# Substitutions in a nanobody against topoisomerase 6 subunit A

The starting design is a 116-residue nanobody that sits across a mostly helical surface of its target, the Topo IIA-type catalytic domain of type 2 DNA topoisomerase 6 subunit A from Natronomonas pharaonis. All structures and outcomes here are computed predictions, not experimental measurements.

Starting design: QLQLVESGGGLVQAGGSMRLSCAASGTSGIYFMGWHRQAPGKQRELVAKIVLRKTFYDDSVKGRFTISRDNTKNTVYLQMNSLKVEDTAVYYCAAFADEEGLSFYWGQGTQVTVSS

Target: TEDEIARERLIELASDFYDQFAEGEVPTMEIPTRTKSNIVFDEDKDVWVYGDRTSTRSANSVRGAQKLLKAIYTIEFLADQLEQGRSSTLRELYYLSESWDEERAQFNDQDESNQLVEDLEIVSKVTREDFHMRPEESGA

Modelled complex:
């Protein structure tokens, strides 16, 4: 099913983190660089998308380590959400992170959580809807 | 501090069975656990791991070894059946955790010797 595929993609990513650490490497993720120079036109879909240039997320710096930690917590949350048949909005994910037992894993603002979910969509090649992320309700 | 304590190793005849246990202490933030082994003259290699409740096995042990984890005790087990002389190695418990930084932690290892 789509849920099983999405969960398996999250598991593969986490398995890659395990393997990198076990071999003494600093875990990394390759994320498309979000710059104008890395935007290419997809003629099949008639839209602009990110190209093949990537930036590396690694635990070599304080900022990189925090992003990887946030990714681990988010991956675990999404995998559990899929297993339990639950859903959430991006705003709910942000507020939920405030209850995580590791302060360094908590998101500083909603832009950060939105960005991380987008990164996971890209590296896992599934959509946020496949992770059971619901759109926000309209209105304030 | 995170400490990984293996138990259950020893000498066993080929075709026999053995169960390894590894208890983790000193943290509640253990994300992934696994077993690795190092045979004489070889590099340490993955035997089995549990990541997000999914088990993974090296091809050489599939169908013979079973990894399991008790999350309430932070304990991981390796049930080894149909043991072969080639399984002789030091077996290491491993945990991916964040105690004072995101790191990979190793136990001291337990010797498993399979005699013909």
């Amino acid at each position: 099913t789509e849920d099983e595929i999405a969960r398996e993609r999250l598991i593969e990513l986490a398995s890659d983190f395990y393997d990198q650490f076990a071999e003494g490497e600093v875990p990394t993720m390759e994320i498309p660089t979000r710059t104008k120079s890395n935007i290419v036109f997809d003629e099949d879909k008639d839209v602009w998308v990110y190209g093949d240039r990537t930036s590396t997320r690694s635990a070599n710096s304080v900022r990189g380590a925090q992003k990887l930690l946030k990714a681990i917590y988010t991956i675990e949350f999404l995998a559990d959400q899929l297993e339990q048949g639950r859903s959430s909005t991006l705003r709910e994910l942000y507020y939920l992170s405030e209850s995580w037992d590791e302060e360094r894993a908590q998101f500083n603002d909603q832009d950060e959580s939105n960005q991380l979910v987008e990164d996971l969509e890209i590296v896992s090649k599934v959509t946020r809807e496949d992770f059971h992320m619901r759109p926000e309700e309209s209105g304030a | 501090q995170l400490q990984l304590v293996e138990s259950g190793g020893g000498l066993v005849q080929a075709g026999g069975s053995m169960r390894l246990s590894c208890a983790a202490s000193g943290t509640s933030g253990i994300y992934f656990m696994g077993w690795h082994r190092q045979a004489p003259g070889k590099q340490r290699e993955l035997v089995a791991k549990i990541v997000l409740r999914k088990t993974f096995y090296d091809d050489s042990v599939k169908g013979r070894f079973t990894i399991s984890r008790d999350n309430t005790k932070n304990t991981v087990y390796l049930q080894m059946n149909s043991l072969k002389v080639e399984d002789t190695a030091v077996y290491y418990c491993a945990a991916f955790a964040d105690e004072e930084g995101l790191s990979f932690y190793w136990g001291q290892g337990t010797q498993v010797t399979v005699s013909s």

Numbering is sequential along each chain rather than by an antibody scheme. The binder's CDR2 loop lies along target Ile11, Ser15 and Tyr18, with salt bridges to Asp19 and Glu83. CDR3 covers a hydrophobic patch around target Phe21, Leu69 and Ile72, while CDR1 reaches target Tyr18 and Tyr73.

## Lys54→Arg

Q: Binder Lys54, in CDR2, rests against target Ile11. What does arginine do here?

A: Predicted binding is essentially unchanged, and the starting design stays. Arg54 forms a salt bridge with target Glu8 but approaches positively charged Arg7, so the effects may cancel.

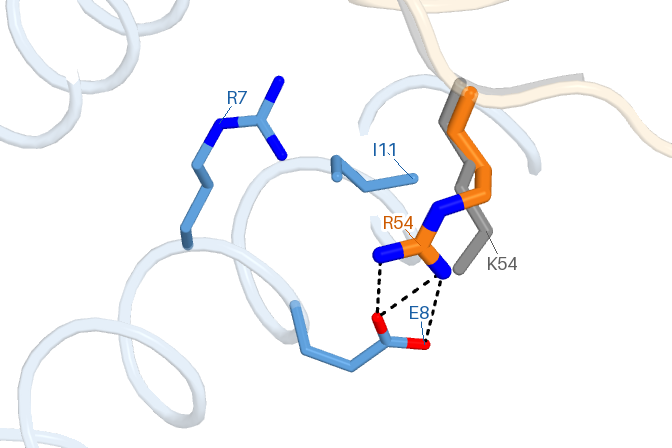
Lys54→Arg, with the old side chain gray, the new one orange, and target Arg7, Glu8 and Ile11 blue. Throughout, dashed lines are the polar contacts of just the one model drawn; the text follows the consensus of the predictions, so the two can differ.

## Tyr31→Asn and Gly34→Ile

Q: In CDR1, Tyr31 contacts target Ile72 and hydrogen-bonds to Tyr73, while Gly34 grazes target Tyr18. What if both change?

A: Predicted binding is far weaker. Both new residues hardly reach the target, and binder His36 loses its hydrogen bond to target Tyr18. Either the missing ring or the added bulk could be responsible.

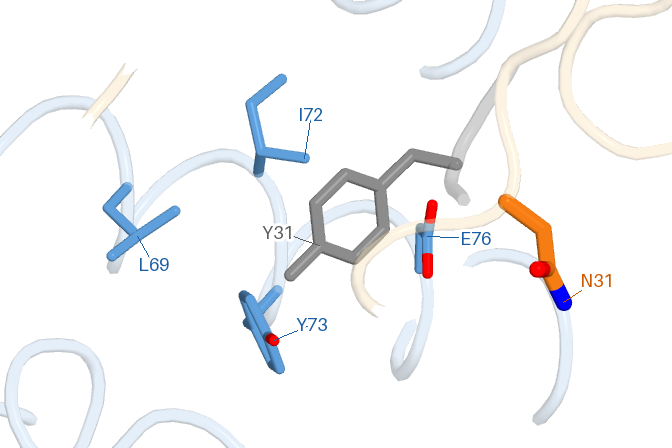
Tyr31→Asn beside target Ile72, Tyr73 and Glu76.

## Phe96→Tyr

Q: Phe96, in CDR3, lies against target Phe21 and Ile72. Does adding a hydroxyl matter?

A: Predicted affinity decreases slightly. Tyr96 keeps both contacts, but its polar group may suit these hydrophobic surroundings less well.

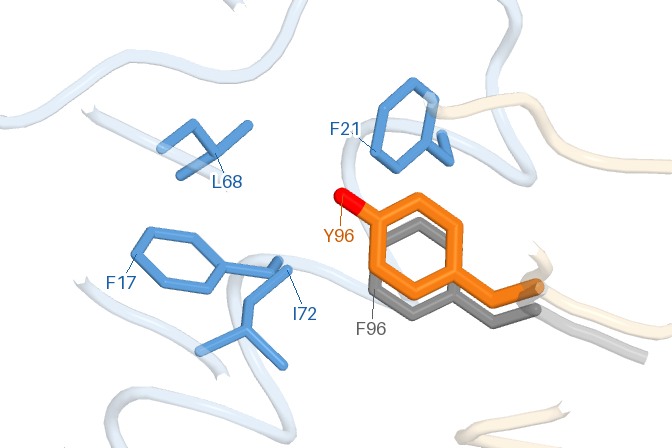
Phe96→Tyr among target Phe17, Phe21, Leu68 and Ile72.

## Lys54→Ile

Q: Binder Lys54 touches the hydrophobic target residue Ile11. How does isoleucine fare in its place?

A: This substitution is expected to hurt. Ile54 still meets Ile11, but the pose shifts and binder Tyr31 leaves target Ile72. A long, charged side chain may favor the original placement.

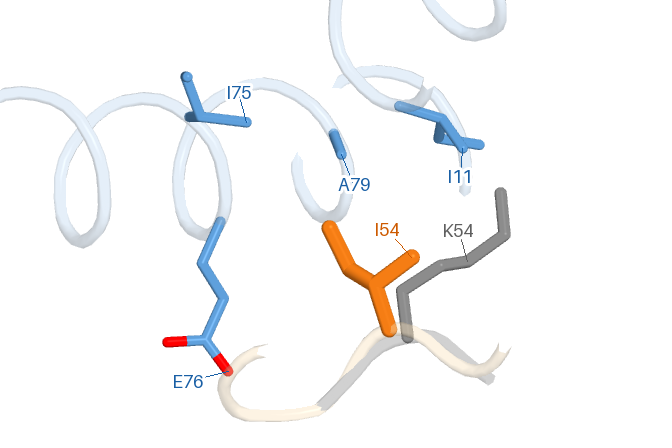
Lys54→Ile near target Ile11, Ile75 and Glu76, with the old binder laid onto the new pose.

## Leu52→Gln and Leu102→Thr

Q: Leu52 in CDR2 contacts target Ile11, Ala14 and Glu76, and Leu102 in CDR3 covers target Phe21, Leu68, Leu69 and Ile72. What if both become polar?

A: Predicted binding is reduced. Gln52 loses target Ala14, and Thr102 makes no lasting contact. Lost hydrophobic packing is a likely cause, though neither substitution is isolated.

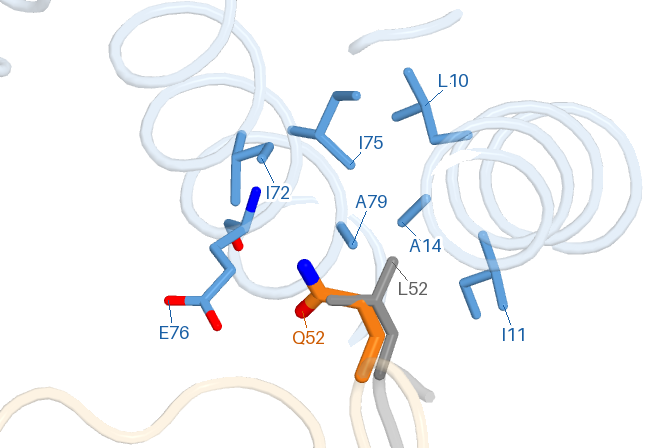
Leu52→Gln beside target Ile11, Ala14 and Glu76.

## Val51→Ile

Q: Val51, in CDR2, sits against target Ala14, Ser15 and Tyr18. What does an extra carbon do?

A: Predicted binding is slightly stronger, making this the best design so far. Ile51 keeps those contacts and also reaches target Ile11, probably filling the space more fully.

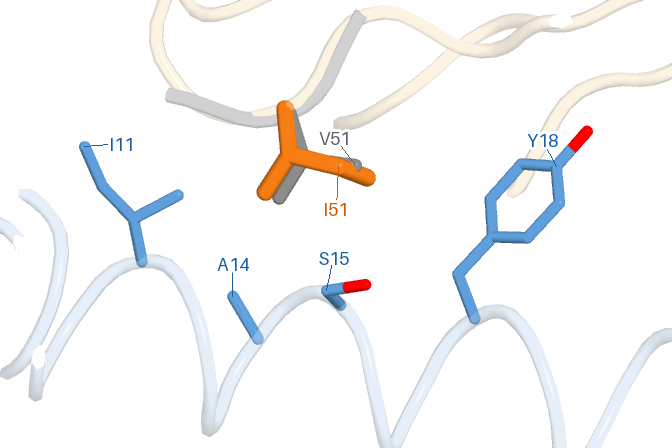
Val51→Ile against target Ile11, Ala14, Ser15 and Tyr18.

## Lys49→Tyr

Q: Lys49, in CDR2, hydrogen-bonds to target Ser15, leans on Tyr18 and forms a salt bridge with Asp19. How does tyrosine compare?

A: Predicted affinity decreases sharply. Tyr49 still meets Ser15 and Tyr18, but loses the salt bridge and the bond to Ser15's backbone. This suggests that lysine's charged tip matters.

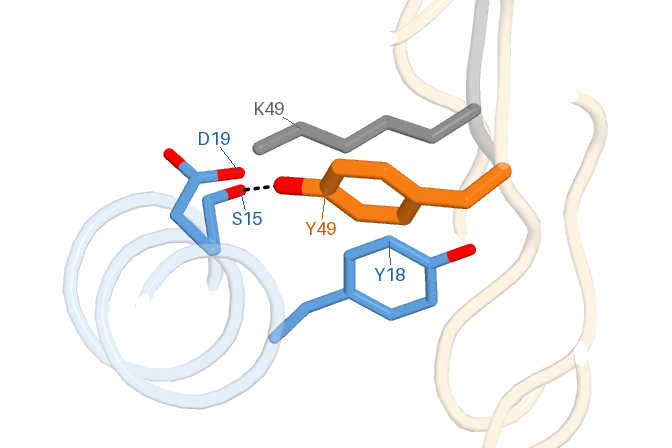
Lys49→Tyr beside target Ser15, Tyr18 and Asp19.

## Lys54→Phe and Leu102→Met

Q: Binder Lys54 touches target Ile11, and binder Leu102 covers the Phe21 patch. What do phenylalanine and methionine do together?

A: Predicted binding is slightly weaker. The pose shifts, with Phe54 adding target Glu76 and Met102 moving toward target Ala65, Gln66 and Arg104. The new contacts may partly offset leaving Phe21.

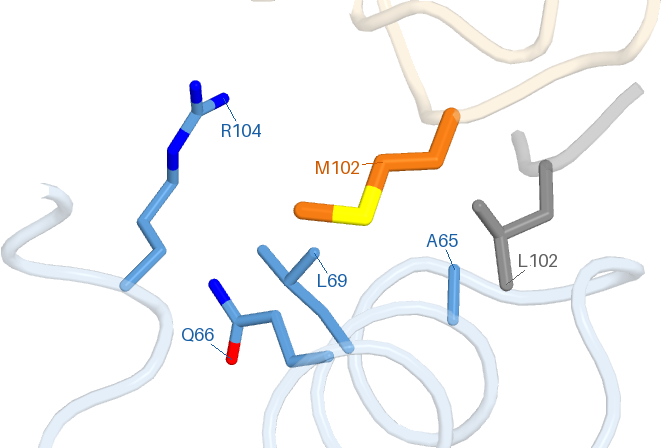
Leu102→Met near target Ala65, Gln66, Leu69 and Arg104, with the old binder laid onto the new pose.

## Leu102→Met

Q: What if methionine alone replaces binder Leu102 against target Phe21, Leu68, Leu69 and Ile72?

A: Predicted binding is reduced. Met102 gains target Ala65 but loses Phe21 and Ile72. Branched leucine seems to fit this patch better.

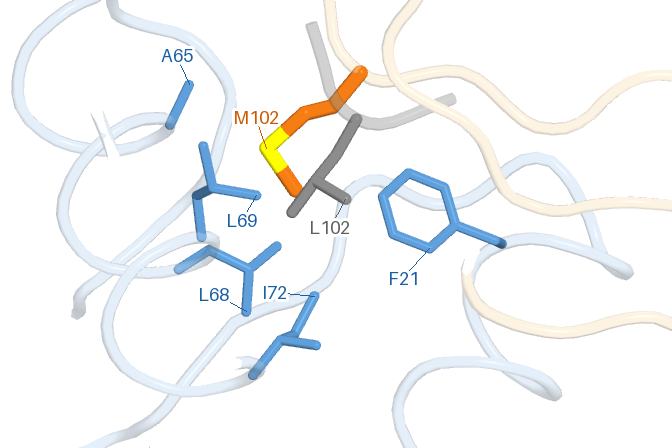
Leu102→Met among target Phe21, Ala65, Leu69 and Ile72.

## Glu100→Trp and Leu102→Tyr

Q: In CDR3, Glu100 only brushes target Arg104, while Leu102 occupies the Phe21 patch. How do aromatic replacements fare?

A: The pair is expected to hurt. Trp100 adds almost no contact. Tyr102 hydrogen-bonds to the target backbone but leaves Phe21, and binder Asp98 loses its salt bridge to Arg104. These losses may outweigh the new bonds.

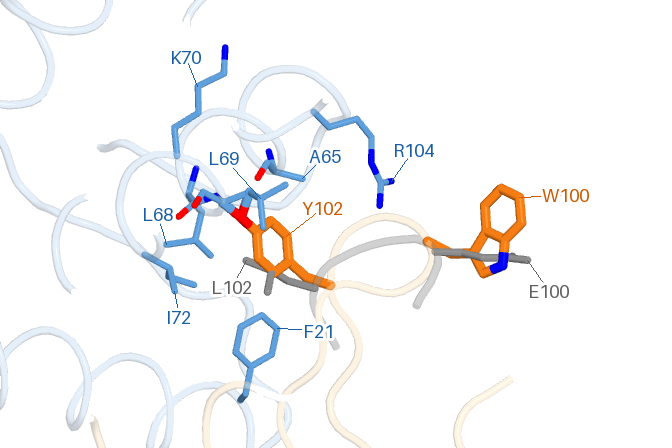
Glu100→Trp and Leu102→Tyr with target Phe21, Ala65, Leu69 and Arg104.

## Ile51→Ser

Q: Binder Ile51 contacts target Ile11, Ala14, Ser15 and Tyr18. What happens with a small, polar serine?

A: Predicted binding is far weaker. No reliable pose emerges, so contacts cannot be read, but losing a central hydrophobic side chain is a plausible cause.

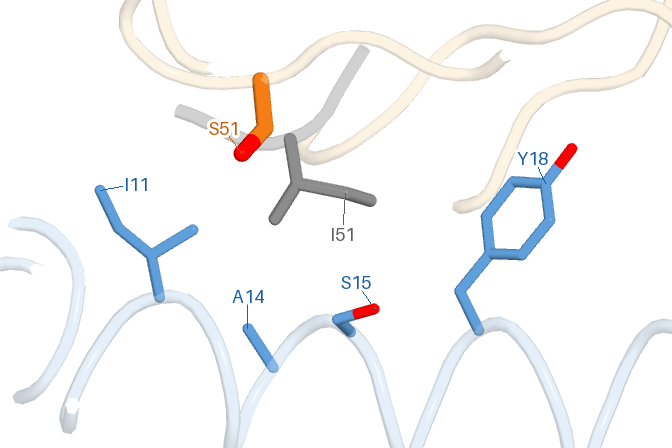
Ile51→Ser with target Ile11, Ala14, Ser15 and Tyr18.

## Phe104→Ile

Q: Phe104, in CDR3, rests on target Tyr18, Phe21 and Ala22. What if isoleucine replaces its ring?

A: Predicted affinity increases, and this variant becomes the best design so far. Ile104 keeps the same partners, while binder Phe96 gains target Tyr18 and binder Ser103 gains target Phe21. The smaller side chain may let the loop settle closer.

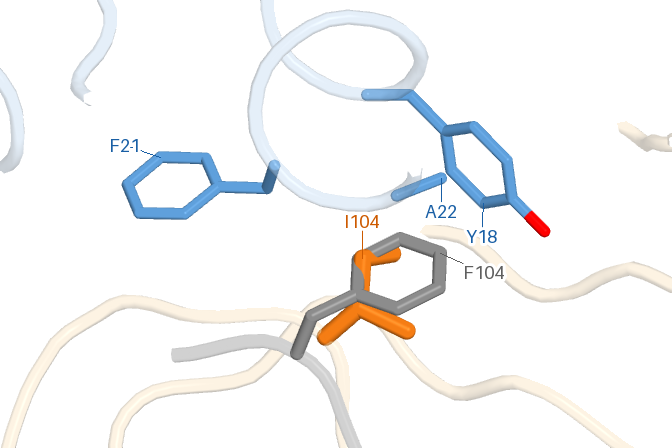
Phe104→Ile against target Tyr18, Phe21 and Ala22.

## Tyr31→Phe

Q: Binder Tyr31 lies against target Leu69, Ile72 and Tyr73, hydrogen-bonding to the last. What does removing its hydroxyl do?

A: Predicted binding is about the same, so tyrosine stays. Phe31 loses the bond but keeps the packing and adds target Glu76, suggesting that the ring matters more.

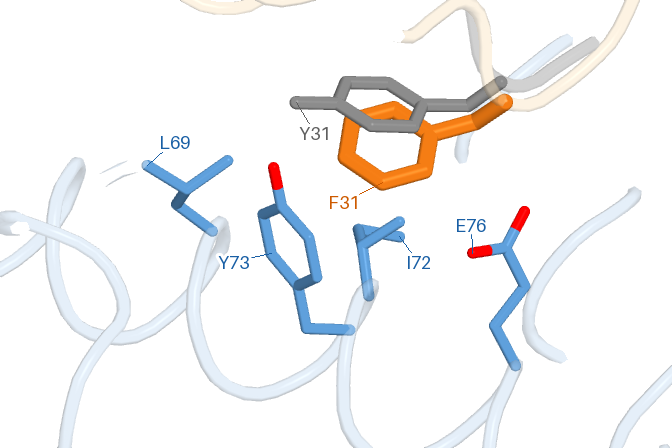
Tyr31→Phe beside target Leu69, Ile72, Tyr73 and Glu76.

## Lys49→Asn and Leu102→Arg

Q: Binder Lys49 bonds with target Ser15 and Asp19, and binder Leu102 touches target Phe21, Leu68 and Leu69. What if the first loses a charge and the second gains one?

A: Predicted binding is greatly reduced, with no dependable pose. Removing Asp19's partner and putting charge on a hydrophobic patch could each contribute.

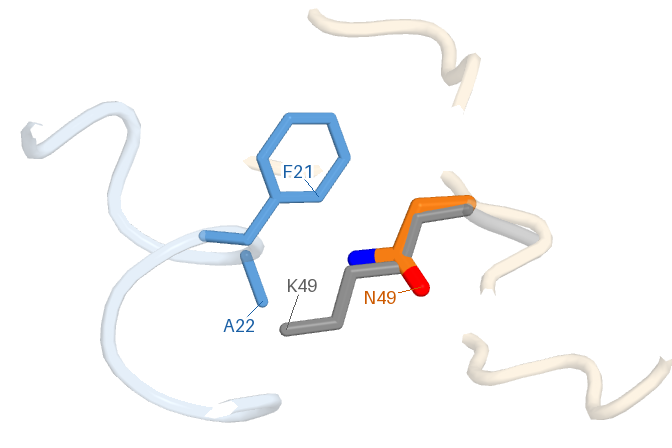
Lys49→Asn near target Phe21 and Ala22, with the old binder laid onto the new pose.

## Phe96→Ile

Q: Binder Phe96 now contacts target Phe17, Tyr18, Phe21 and Ile72. How does isoleucine compare?

A: Predicted affinity holds roughly steady, and phenylalanine stays. Ile96 retains only Tyr18 and Phe21, which may be the contacts that matter most here.

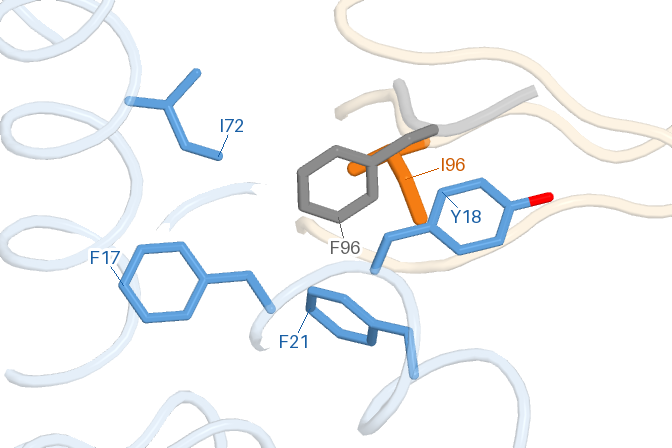
Phe96→Ile among target Phe17, Tyr18, Phe21 and Ile72.

## Lys54→Phe and Ile104→Phe

Q: Binder Lys54 now pairs with target Glu8 and touches Ile11, while binder Ile104 meets target Tyr18, Phe21 and Ala22. What if both become phenylalanine?

A: Predicted binding is weaker. The pose shifts, and Phe54 trades Glu8 for target Glu76 and Ala79. Phe104 keeps the same partners but reverses an earlier gain, so both substitutions may contribute.

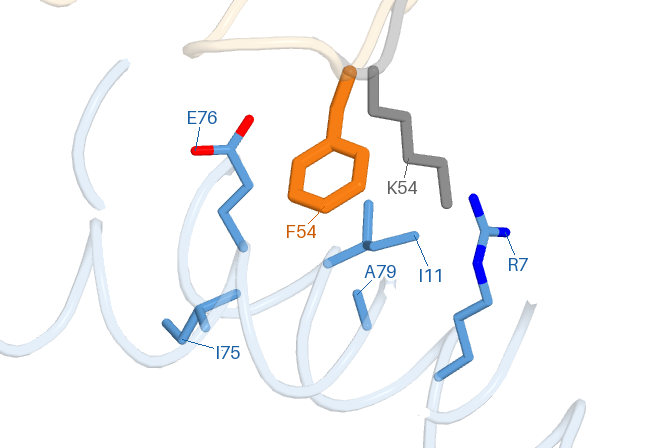
Lys54→Phe near target Ile11, Glu76 and Ala79, with the old binder laid onto the new pose.

## Arg53→Trp

Q: Arg53, in CDR2, forms a salt bridge with target Glu83. What does tryptophan do instead?

A: Predicted binding is effectively unchanged, and arginine stays. Trp53 spreads over target Arg7, Ile11, Ala79 and Glu83, perhaps compensating for the lost charge pair.

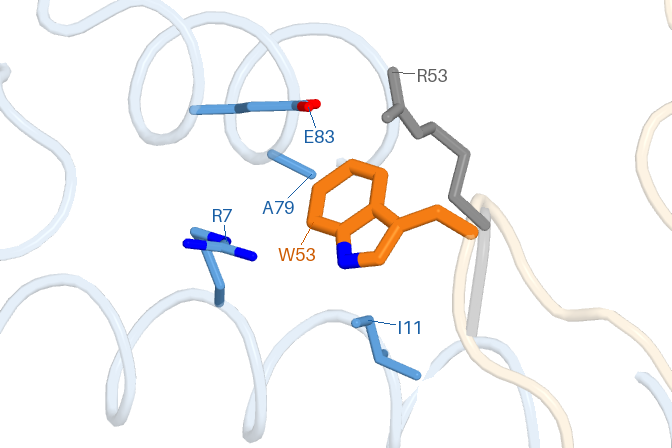
Arg53→Trp beside target Arg7, Ile11, Ala79 and Glu83.

## Gly29→Arg and Asp98→Leu

Q: Gly29 in CDR1 has no stable target contact. Asp98 in CDR3 touches target Leu69 and pairs with Arg104, but lies near negatively charged Glu102. What if both change?

A: Predicted binding is slightly improved, and both substitutions are kept. Arg29 hydrogen-bonds to target Tyr73 and forms salt bridges with Glu76 and Asp101. Leu98 lies against target Leu69, Glu102 and Arg104, shedding both the salt bridge and the likely repulsion. Either substitution could supply the gain.

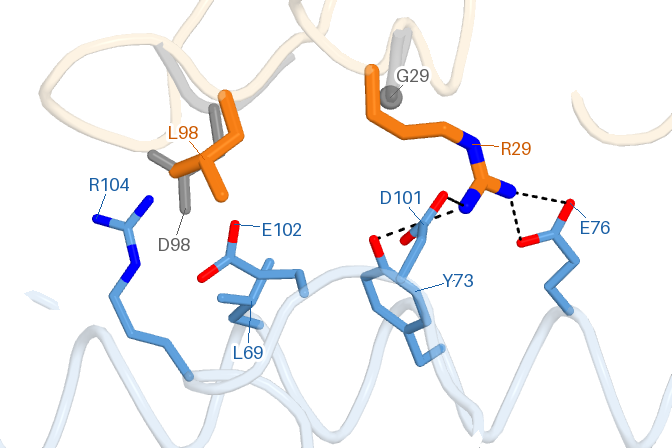
Gly29→Arg and Asp98→Leu with target Leu69, Tyr73, Glu76, Asp101, Glu102 and Arg104.

## The final design

The best design overall carries Gly29→Arg, Val51→Ile, Asp98→Leu and Phe104→Ile. Its predicted binding is far stronger than the starting design's, with a confidently modelled interface.

Final design: QLQLVESGGGLVQAGGSMRLSCAASGTSRIYFMGWHRQAPGKQRELVAKIILRKTFYDDSVKGRFTISRDNTKNTVYLQMNSLKVEDTAVYYCAAFALEEGLSIYWGQGTQVTVSS

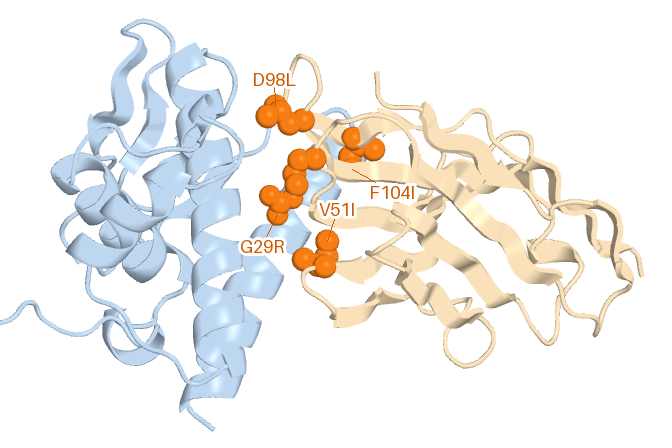
The final complex, with the target pale blue, the binder pale orange and the substituted side chains as orange spheres.

## What this target wants

The predictions favor branched hydrophobic side chains at the center: binder Ile51 between target Ile11 and Tyr18, and binder Leu102 and Ile104 around target Phe21. Binder position 96 accepts phenylalanine or isoleucine, and position 31 accepts tyrosine or phenylalanine.

Around this core, they favor binder Lys49 facing target Ser15 and Asp19, and lysine or arginine at binder position 54. Binder Arg29 and Leu98 are modestly favored as a pair, while position 53 tolerates arginine or tryptophan.

The predictions argue against serine at binder position 51, a hydroxyl on Phe96, and replacing Lys49 or Leu102. They also disfavor hydrophobic residues at position 54, where every such variant shifts the pose.